Reading the interface between a nanobody and signal peptidase I

The target was signal peptidase I from an Acidimicrobiia bacterium, an enzyme of the family that removes signal peptides from exported proteins. The sequence used may represent a single domain. The site combined a strand edge, a hydrophobic patch and neighboring loops bearing polar and charged side chains.

Target sequence: MSRLRLFLTAVSATVVGFLARYVARFEAVDASMAPTIRAGDYLVATRLTGSSSRSVPPSTLVVFPHPTEADMLLVKRVVAVAGDTVGIHGGRLSVNQTALAQPWAQGALAGKGDWKLGKGQMFVLSDNRTVDTADSRTFGPIDTRSGVWRVRFRYWPISRIGAIGD

Starting binder, a 122-residue nanobody: QVQLQESGGGLVQAGGSLRLSCAASGSTDDIVGTGWYRQAPGKEREFVATISTYDTTYYADSVKGRFTISRDNAKNTVYLQMNSLKPEDTAVYYCAVTRLDLLFFLRLKKYWGQGTQVTVSS

Modelled complex:
């Protein structure tokens, strides 16, 4: 009896530890994704694995560590994945030489450049272009092995509970 | 738990070079990046350089063109090659590793090395 209880406790702790690797919650702290995600929103995210980065749907929301400011988590929208080319010219976003509609965007798309995404890379943009926040226009594509998580739903505030996605 | 072992500091004349090393051991699977920071006497710690797990690098303006950060995945080691050293580069240099802390809440935890002294004489 006692050895069975120790075994079940150990298995339960292992399962909880395993699930904690793949499901987590976070609080949004800035306005870079407003109105889609507002400061003070509490959200649930699931971990992206290496192979799943190639099949991430367009418009997926991700949370990840800032590439150079190591203490900061960022929330951004994926607009391109491995193998894609991204162009920003004259306020227009193209992916694989095709214009991409951005119904989520607030404000004009500043900056310009061309990027080709390698294996495991994503190109991410802020929804809210009226605030000065960093995204792939500044730091380039992000690497999914650097702790990228897919935002799934908002569980707080009550008035805005629901799935979050494209 | 990440343990960091720094090495390579010392005394060097202006114009000289040093190579700092930072070897990481322990729970390295969730490391998202490694950086170098420095603290001169009476000053706040400042950013020097970072490298991501896919070799994306960023440098402080004061060291661009003189310092190069690199990594060796087989050894879990990050290097800072410091060339054309100036007296203003004199500081304690700290390696820092950022790891995701995954206790059901996404947060970052930074681990610091003990620091290694770099002294550039004029």
């Amino acid at each position: 009896m006692s050895r069975l209880r120790l075994f079940l406790t150990a298995v339960s702790a292992t399962v909880v530890g395993f699930l904690a690797r793949y499901v987590a919650r976070f609080e949004a702290v800035d306005a870079s994704m407003a109105p889609t995600i507002r400061a003070g929103d509490y959200l649930v995210a699931t971990r992206l694995t290496g192979s799943s980065s190639r099949s991430v749907p367009p418009s997926t929301l991700v949370v990840f560590p800032h590439p150079t400011e190591a203490d900061m988590l960022l929330v951004k929208r994926v607009v391109a994945v491995a193998g894609d080319t991204v162009g920003i010219h004259g306020g227009r976003l193209s992916v694989n030489q095709t214009a991409l509609a951005q119904p989520w965007a607030q404000g004009a798309l500043a900056g310009k450049g061309d990027w080709k995404l390698g294996k495991g890379q994503m190109f991410v943009l802020s929804d809210n272009r009226t605030v000065d926040t960093a995204d792939s226009r500044t730091f380039g594509p992000i690497d999914t092995r650097s702790g990228v998580w897919r935002v799934r739903f908002r569980y707080w505030p009550i008035s805005r509970i629901g799935a979050i996605g494209d | 738990q990440v343990q960091l072992q720094e090495s390579g500091g010392g005394l060097v004349q202006a114009g000289g070079s040093l190579r700092l090393s930072c070897a990481a051991s322990g729970s390295t699977d969730d490391i998202v990046g490694t950086g170098w920071y420095r603290q001169a006497p009476g000053k706040e710690r400042e950013f020097v350089a970072t490298i991501s797990t896919y070799d994306t690098t960023y440098y402080a303006d004061s060291v661009k063109g003189r310092f190069t950060i690199s990594r060796d995945n087989a050894k879990n080691t990050v290097y800072l090659q410091m060339n054309s050293l100036k007296p203003e580069d004199t500081a304690v240099y700290y390696c820092a590793v950022t790891r995701l802390d995954l206790l059901f809440f996404l947060r970052l935890k930074k681990y610091w090395g003990q620091g290694t002294q770099v002294t550039v004489s004029s």

All structures, and all judgments of whether binding rose, fell or stayed put, were computed rather than measured. Numbering runs sequentially along each chain and follows no antibody scheme. Every edit was made in the binder, and each variant was compared with the template, meaning the best design up to that point.

In the starting model, the binder's third hypervariable loop, CDR3, supplied much of the interface. Its Phe104 and Leu106 formed backbone hydrogen bonds with target Arg25, and Leu106 also rested against target Val63, Leu73 and Trp149. Binder Leu108 lay against target Pro65, Asp71, Met72 and Leu73. From CDR2, Tyr54 reached target Asp143 and Arg145, while Asp30 in CDR1 formed a salt bridge with target Arg47.

The first variant combined p.Asp30Ser, p.Phe104Leu and p.Arg107Lys. My read of the prediction was a probable loss in affinity. In the template, Asp30 had its salt bridge, Phe104 lay against target Ala20, and Arg107 only grazed target Leu73. The variant could not be placed reliably on the target, so there were no new contacts to inspect and no single edit to blame. The template stayed.

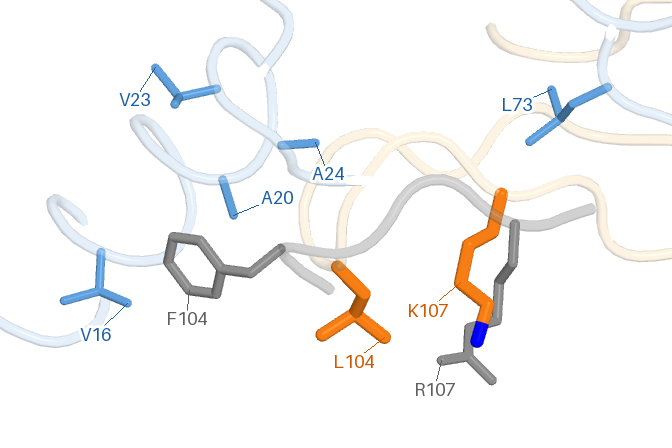
Edits p.Phe104Leu and p.Arg107Lys, overlaid on the template's pose, with old side chains in gray, new ones in orange and target residues, including Ala20, Ala24 and Leu73, in blue. Dashes in these pictures mark polar contacts in a single prediction; the discussion ignores those that don't recur across predictions.

With p.Tyr54Met, p.Phe105Met and p.Leu108His engineered into the binder, the target was predicted to find it a far looser partner. These edits removed the aromatic rings lying against target Asp143 and Arg145 and against target Arg25 and Phe26, and put a polar ring in Leu108's largely hydrophobic seat. No dependable binding arrangement emerged. Any of the three could have contributed, and none was kept.

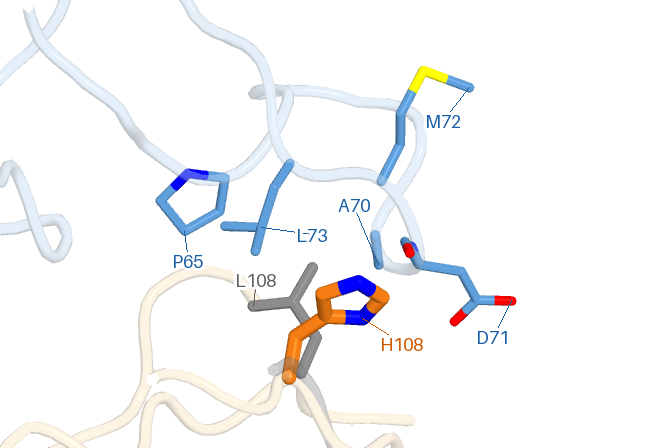
Edit p.Leu108His, overlaid on the template's pose near target Pro65, Met72 and Leu73.

With p.Asp30Ser introduced alone, the computed affinity held about steady. The salt bridge to target Arg47 disappeared, and serine found no lasting partner. That bridge therefore seemed dispensable, as ion pairs exposed to water often are, and the first variant's loss more likely involved its other edits. The template was unchanged.

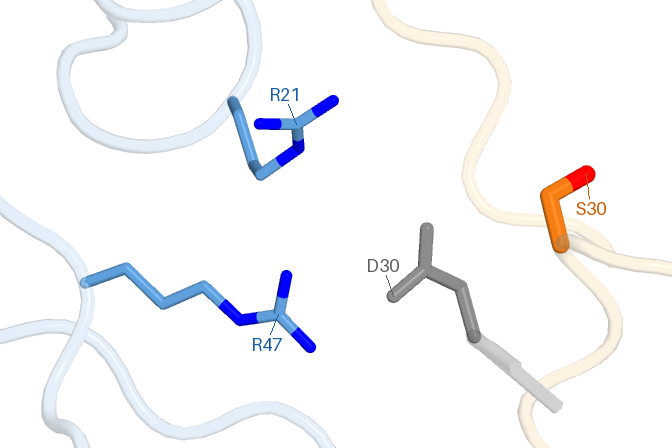
Edit p.Asp30Ser with target Arg21 and Arg47.

Per the model, p.Leu108Lys probably impaired recognition of the target severely. Leucine had nestled among target Pro65, Asp71, Met72 and Leu73, whereas the lysine variant had no trustworthy placement and was dropped. Target Asp71 might look like a partner for a positive charge, but the result suggested that hydrophobic fit mattered more here.

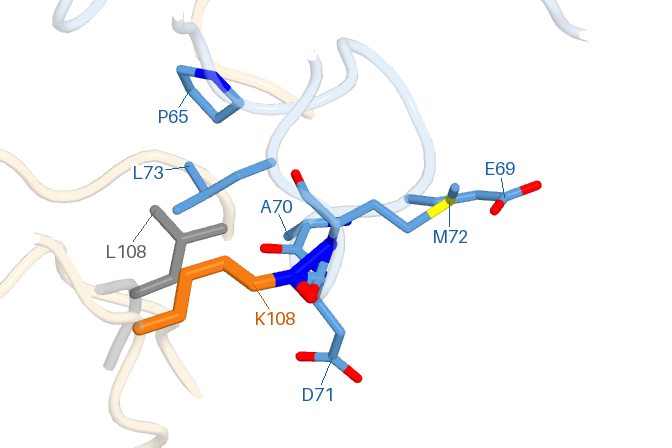
Edit p.Leu108Lys with target Pro65, Asp71, Met72 and Leu73.

My read on p.Leu103Arg, in CDR3, was a large predicted gain in affinity. Neither leucine nor arginine touched the target consistently, so direct contacts did not explain it. Elsewhere, binder Val32 gained contact with target Gly147, binder Ser52 hydrogen-bonded to target Asp143, and binder Thr53 bonded to the backbone of target Arg145. Swapping an unused hydrophobic side chain for one comfortable in water may have altered how the loop or the whole nanobody settled. This variant became the template.

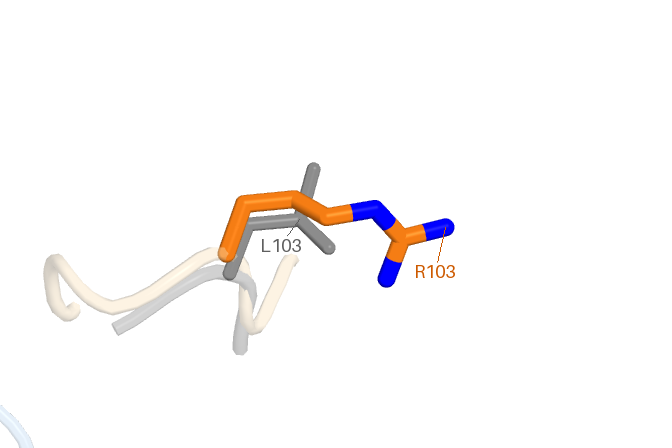
Edit p.Leu103Arg, with no target residue near enough to be drawn.

Once p.Thr98Lys was built into CDR3, the binder was expected to be a looser partner. Threonine had rested against target Ala70. Lysine instead hydrogen-bonded to the backbone of target His66, while binder Lys110 gained contact with target Asp71. The new bond apparently did not repay the lost packing or the cost of drawing a charge out of water. The edit was set aside.

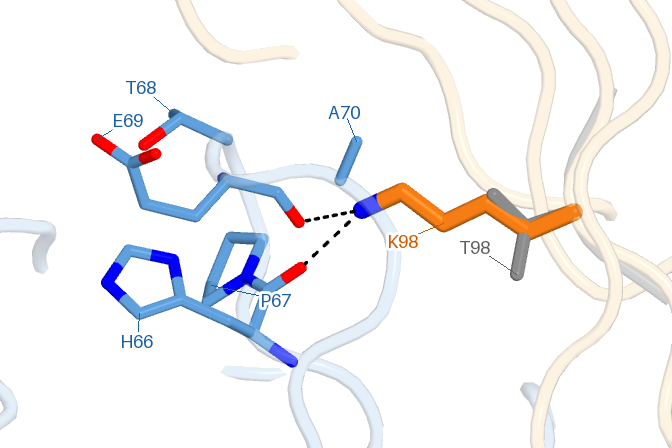
Edit p.Thr98Lys beside the target loop from His66 to Ala70.

With p.Ser52Asp introduced in CDR2, the predicted affinity fell sharply. Serine had touched target Asp143 and hydrogen-bonded to it, but the variant found no convincing position. Aspartate normally cannot donate a side-chain hydrogen bond and would set one negative charge against another, a plausible cause of the loss. Ser52 stayed.

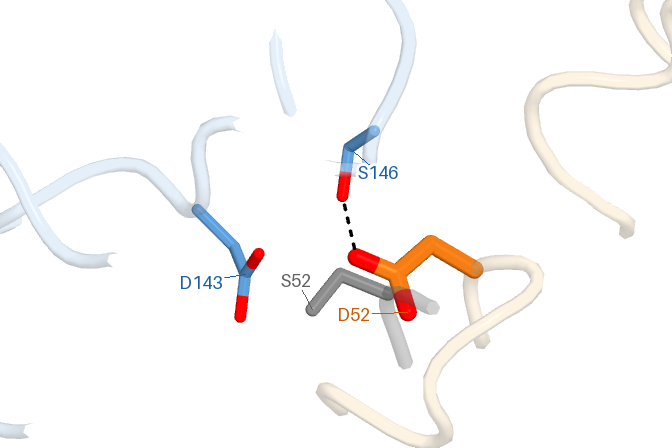
Edit p.Ser52Asp with target Asp143 and Ser146.

According to the model, p.Ser52Asn, p.Tyr54Arg and p.Leu106Phe together probably weakened recognition greatly. In the template, Ser52 bonded to target Asp143, Tyr54 engaged target Gly120, Asp143 and Arg145, and Leu106 joined strand pairing to hydrophobic packing. The variant's placement was too uncertain to interpret. Repulsion from target Arg145 or crowding by the larger side chains was conceivable, but the effects could not be separated. All three edits were discarded.

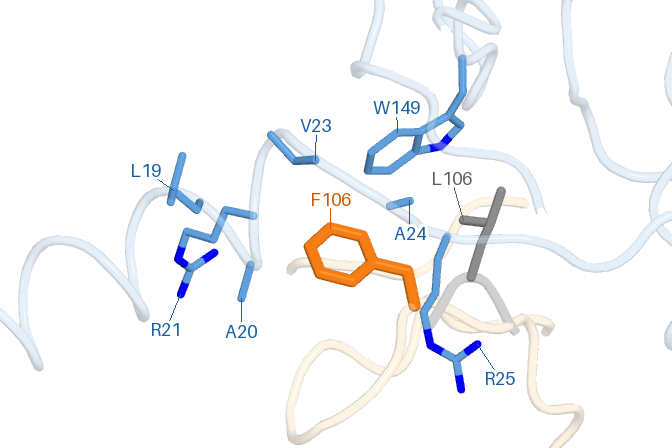
Edit p.Leu106Phe with target residues including Ala24, Arg25 and Trp149.

For p.Tyr54Asp, p.Asp55His and p.Phe105Lys, I read the prediction as a large loss in affinity. Tyr54 had lain beside target Asp143, Asp55 had only brushed that residue, and Phe105 had leaned on target Arg25, Phe26 and Tyr42. Again no reliable complex emerged. Placing aspartate near target Asp143 and lysine near target Arg25 could have caused repulsion at either end, though neither was tested alone. The template stood.

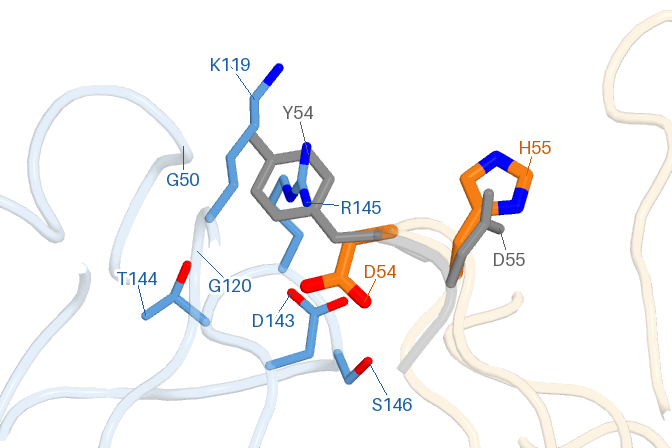
Edits p.Tyr54Asp and p.Asp55His, overlaid on the template's pose near target Gly120, Asp143 and Arg145.

With p.Lys110Ala engineered into CDR3, the target was predicted to find the binder a tighter partner. Lysine had touched target Ala70, and alanine touched both Ala70 and Asp71, suggesting that a short side chain let this target loop sit closer. Binder Thr98 gained a hydrogen bond to the backbone of target Ala70, binder Ser52 bonded to target Ser146, and binder Thr56 met target Asp143. The binder gave up Val32's contact with target Gly147, Thr53's bond to target Arg145, and a salt bridge that Asp30 had by then formed with target Arg21. The new template carried p.Leu103Arg and p.Lys110Ala.

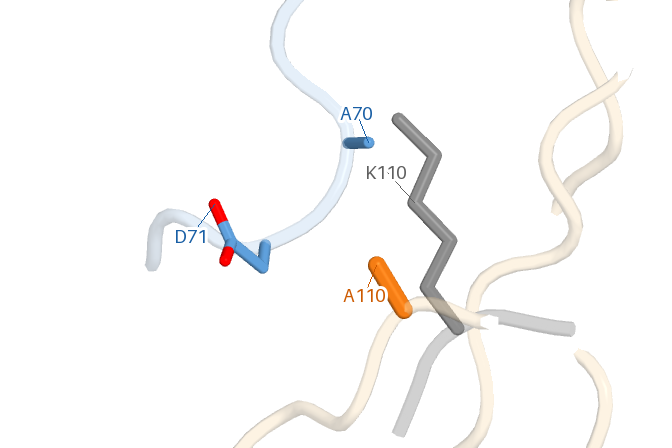
Edit p.Lys110Ala with target Ala70 and Asp71.

With p.Leu100Phe, p.Leu102Phe and p.Phe105Gly introduced in CDR3, the modelled affinity rose. Leu100 had only skimmed target Arg47, whereas Phe100 lay against target Pro65 and Trp149. Phe102 kept leucine's contact with target Trp149 and added Ala20 and Arg21. Gly105 surrendered the packing against target Arg25 and Tyr42, retaining only a light touch on Arg25.

Elsewhere, binder Asp30 regained its bridge to target Arg21, binder Thr50 and Tyr58 met target Thr68 and Phe139 respectively, and binder Ser52 lost its bond to target Ser146. Broader aromatic coverage around target Trp149 was a reasonable explanation, but the credit belonged to the set. All three edits entered the template.

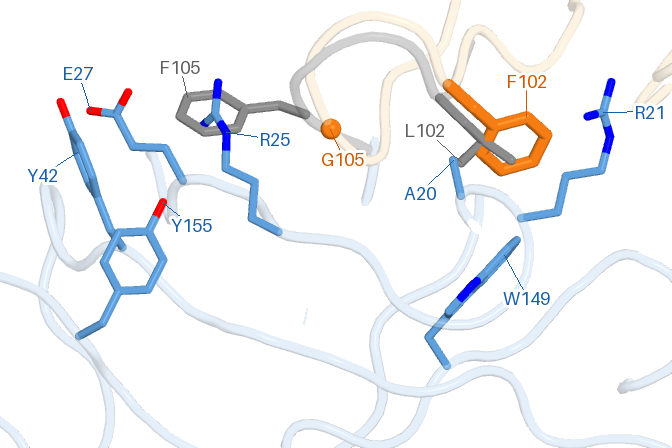
Edits p.Leu102Phe and p.Phe105Gly with target Ala20, Arg21, Arg25, Tyr42 and Trp149.

Per the model, p.Tyr54Gly probably left recognition intact. Tyrosine's packing against target Arg145 gave way to hydrogen bonds from the glycine backbone to target Asp143 and Arg145. Binder Ser52 engaged target Asp143 and binder Asp29 paired with target Arg21, while binder Thr50 left target Thr68 and binder Phe104 lost its bond to target Arg25. These exchanges seemed to balance, and the template kept tyrosine.

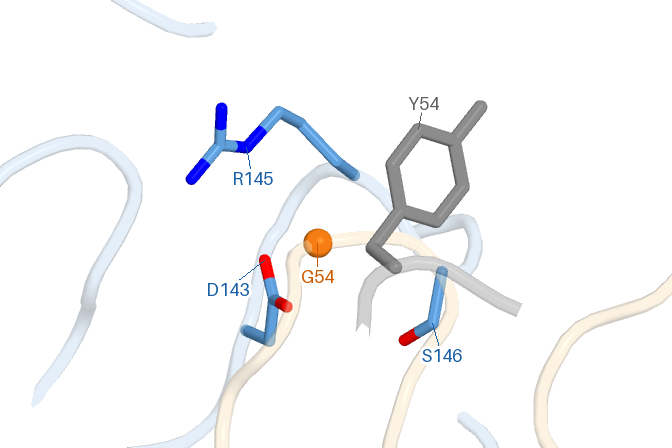
Edit p.Tyr54Gly with target Asp143, Arg145 and Ser146.

When p.Thr98Lys was tried on this newer template, my read was probably no real difference in predicted affinity. Lysine traded threonine's hydrogen bond to the backbone of target Ala70 for one to that of His66, but this time it stayed in contact with Ala70. Binder Phe100 added contacts with target Arg47 and Gly147, while CDR2 lost contacts with target Thr68 and a bond to target Asp143. The edit was not adopted, but its cost evidently depended on the surrounding sequence.

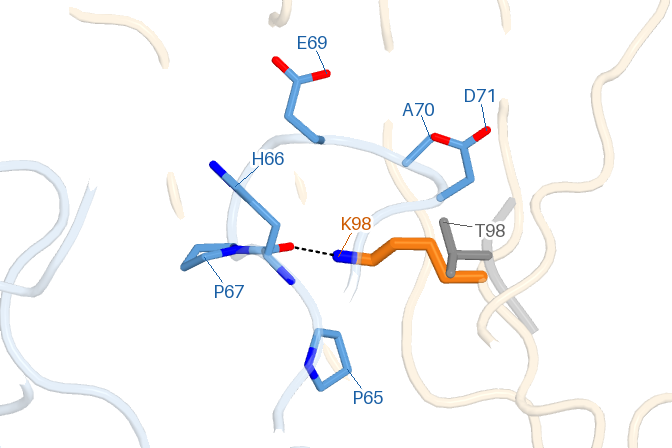
Edit p.Thr98Lys with target Pro65, His66 and Ala70.

Carrying p.Thr98Leu, p.Gly105Glu and p.Leu108Arg, the binder was predicted to be a far looser partner. Leu98 still touched target Ala70 but lost threonine's hydrogen bond, and Glu105 formed a salt bridge with target Arg25. Arg108 stayed against target Pro65 and Leu73 and bonded to the target backbone at His66, Glu69, Ala70 and Met72. Among other shifts, binder Asp30, Val32 and Thr50 lost their contacts with target Arg21, Pro65 and Thr68, respectively.

New polar contacts can mislead, because each replaces an interaction with water. Burying a charge at binder position 108 was a likely cost, given the lysine result, although this variant did not isolate it. The template was retained.

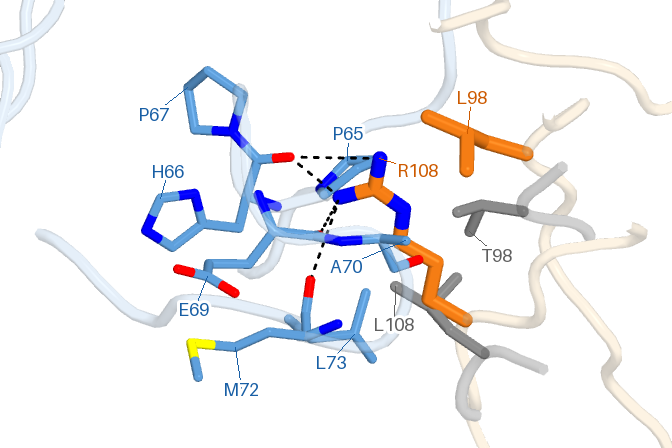
Edits p.Leu108Arg and p.Thr98Leu with target Pro65, His66, Glu69, Ala70, Met72 and Leu73.

With p.Tyr54Ser, p.Thr98Lys and p.Phe104Gly introduced, the computed affinity held roughly steady. Ser54 kept tyrosine's contact with target Arg145, added Asp143 and hydrogen-bonded to Ser146. Lys98 again bonded to the backbone of target His66. Gly104 preserved the backbone bond to target Arg25, which needs no side chain. Binder Ser52 and Phe100 gained contacts while Thr50 and Thr56 lost some, apparently an even trade. These edits were not carried forward.

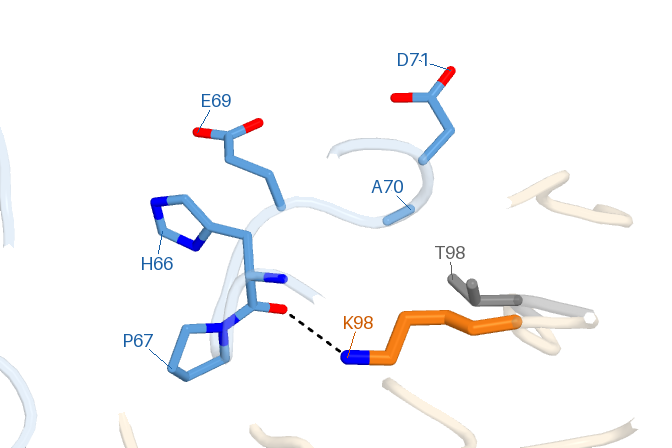
Edit p.Thr98Lys with target His66, Pro67 and Ala70.

The best design overall carried p.Leu100Phe, p.Leu102Phe, p.Leu103Arg, p.Phe105Gly and p.Lys110Ala. It was predicted to bind far better than the starting nanobody, and its interface was modelled with confidence. The binder's framework also took part, with Tyr37, Phe47 and Trp112 meeting the target loop at Thr68 and Ala70.

Final sequence: QVQLQESGGGLVQAGGSLRLSCAASGSTDDIVGTGWYRQAPGKEREFVATISTYDTTYYADSVKGRFTISRDNAKNTVYLQMNSLKPEDTAVYYCAVTRFDFRFGLRLKAYWGQGTQVTVSS

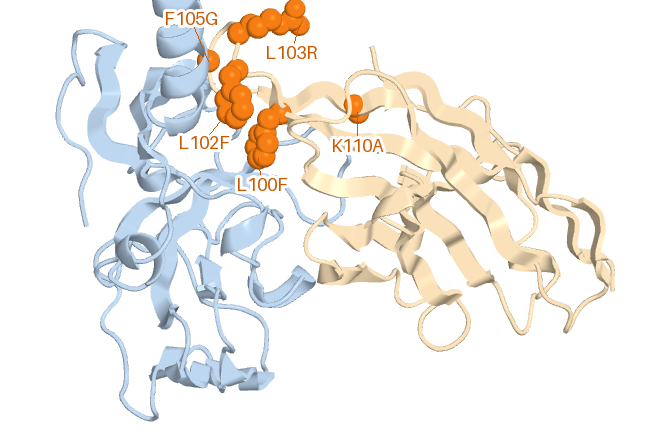
The whole final complex, with the target in pale blue, the binder in pale orange and side chains that differ from the start as orange spheres.

For this target, the predictions favored a CDR3 that paired its backbone with target Arg25 and covered the hydrophobic surface formed by target Val63, Pro65, Leu73 and Trp149. Binder Leu106 and Leu108 appeared to carry that interface, with the more direct evidence at 108. Also favored in the binder were phenylalanines at 100 and 102 together with glycine at 105, a small residue at 110, and arginine at 103 despite its lack of a steady contact. Threonine at 98 and serine at 52 suited the target's loops, whereas binder Asp30 and the rings at 54 and 104 were replaceable in the settings tested. The predictions argued against a positive charge at binder position 108, an acid at binder position 52 facing target Asp143, and giving up hydrophobic fit merely to add hydrogen bonds.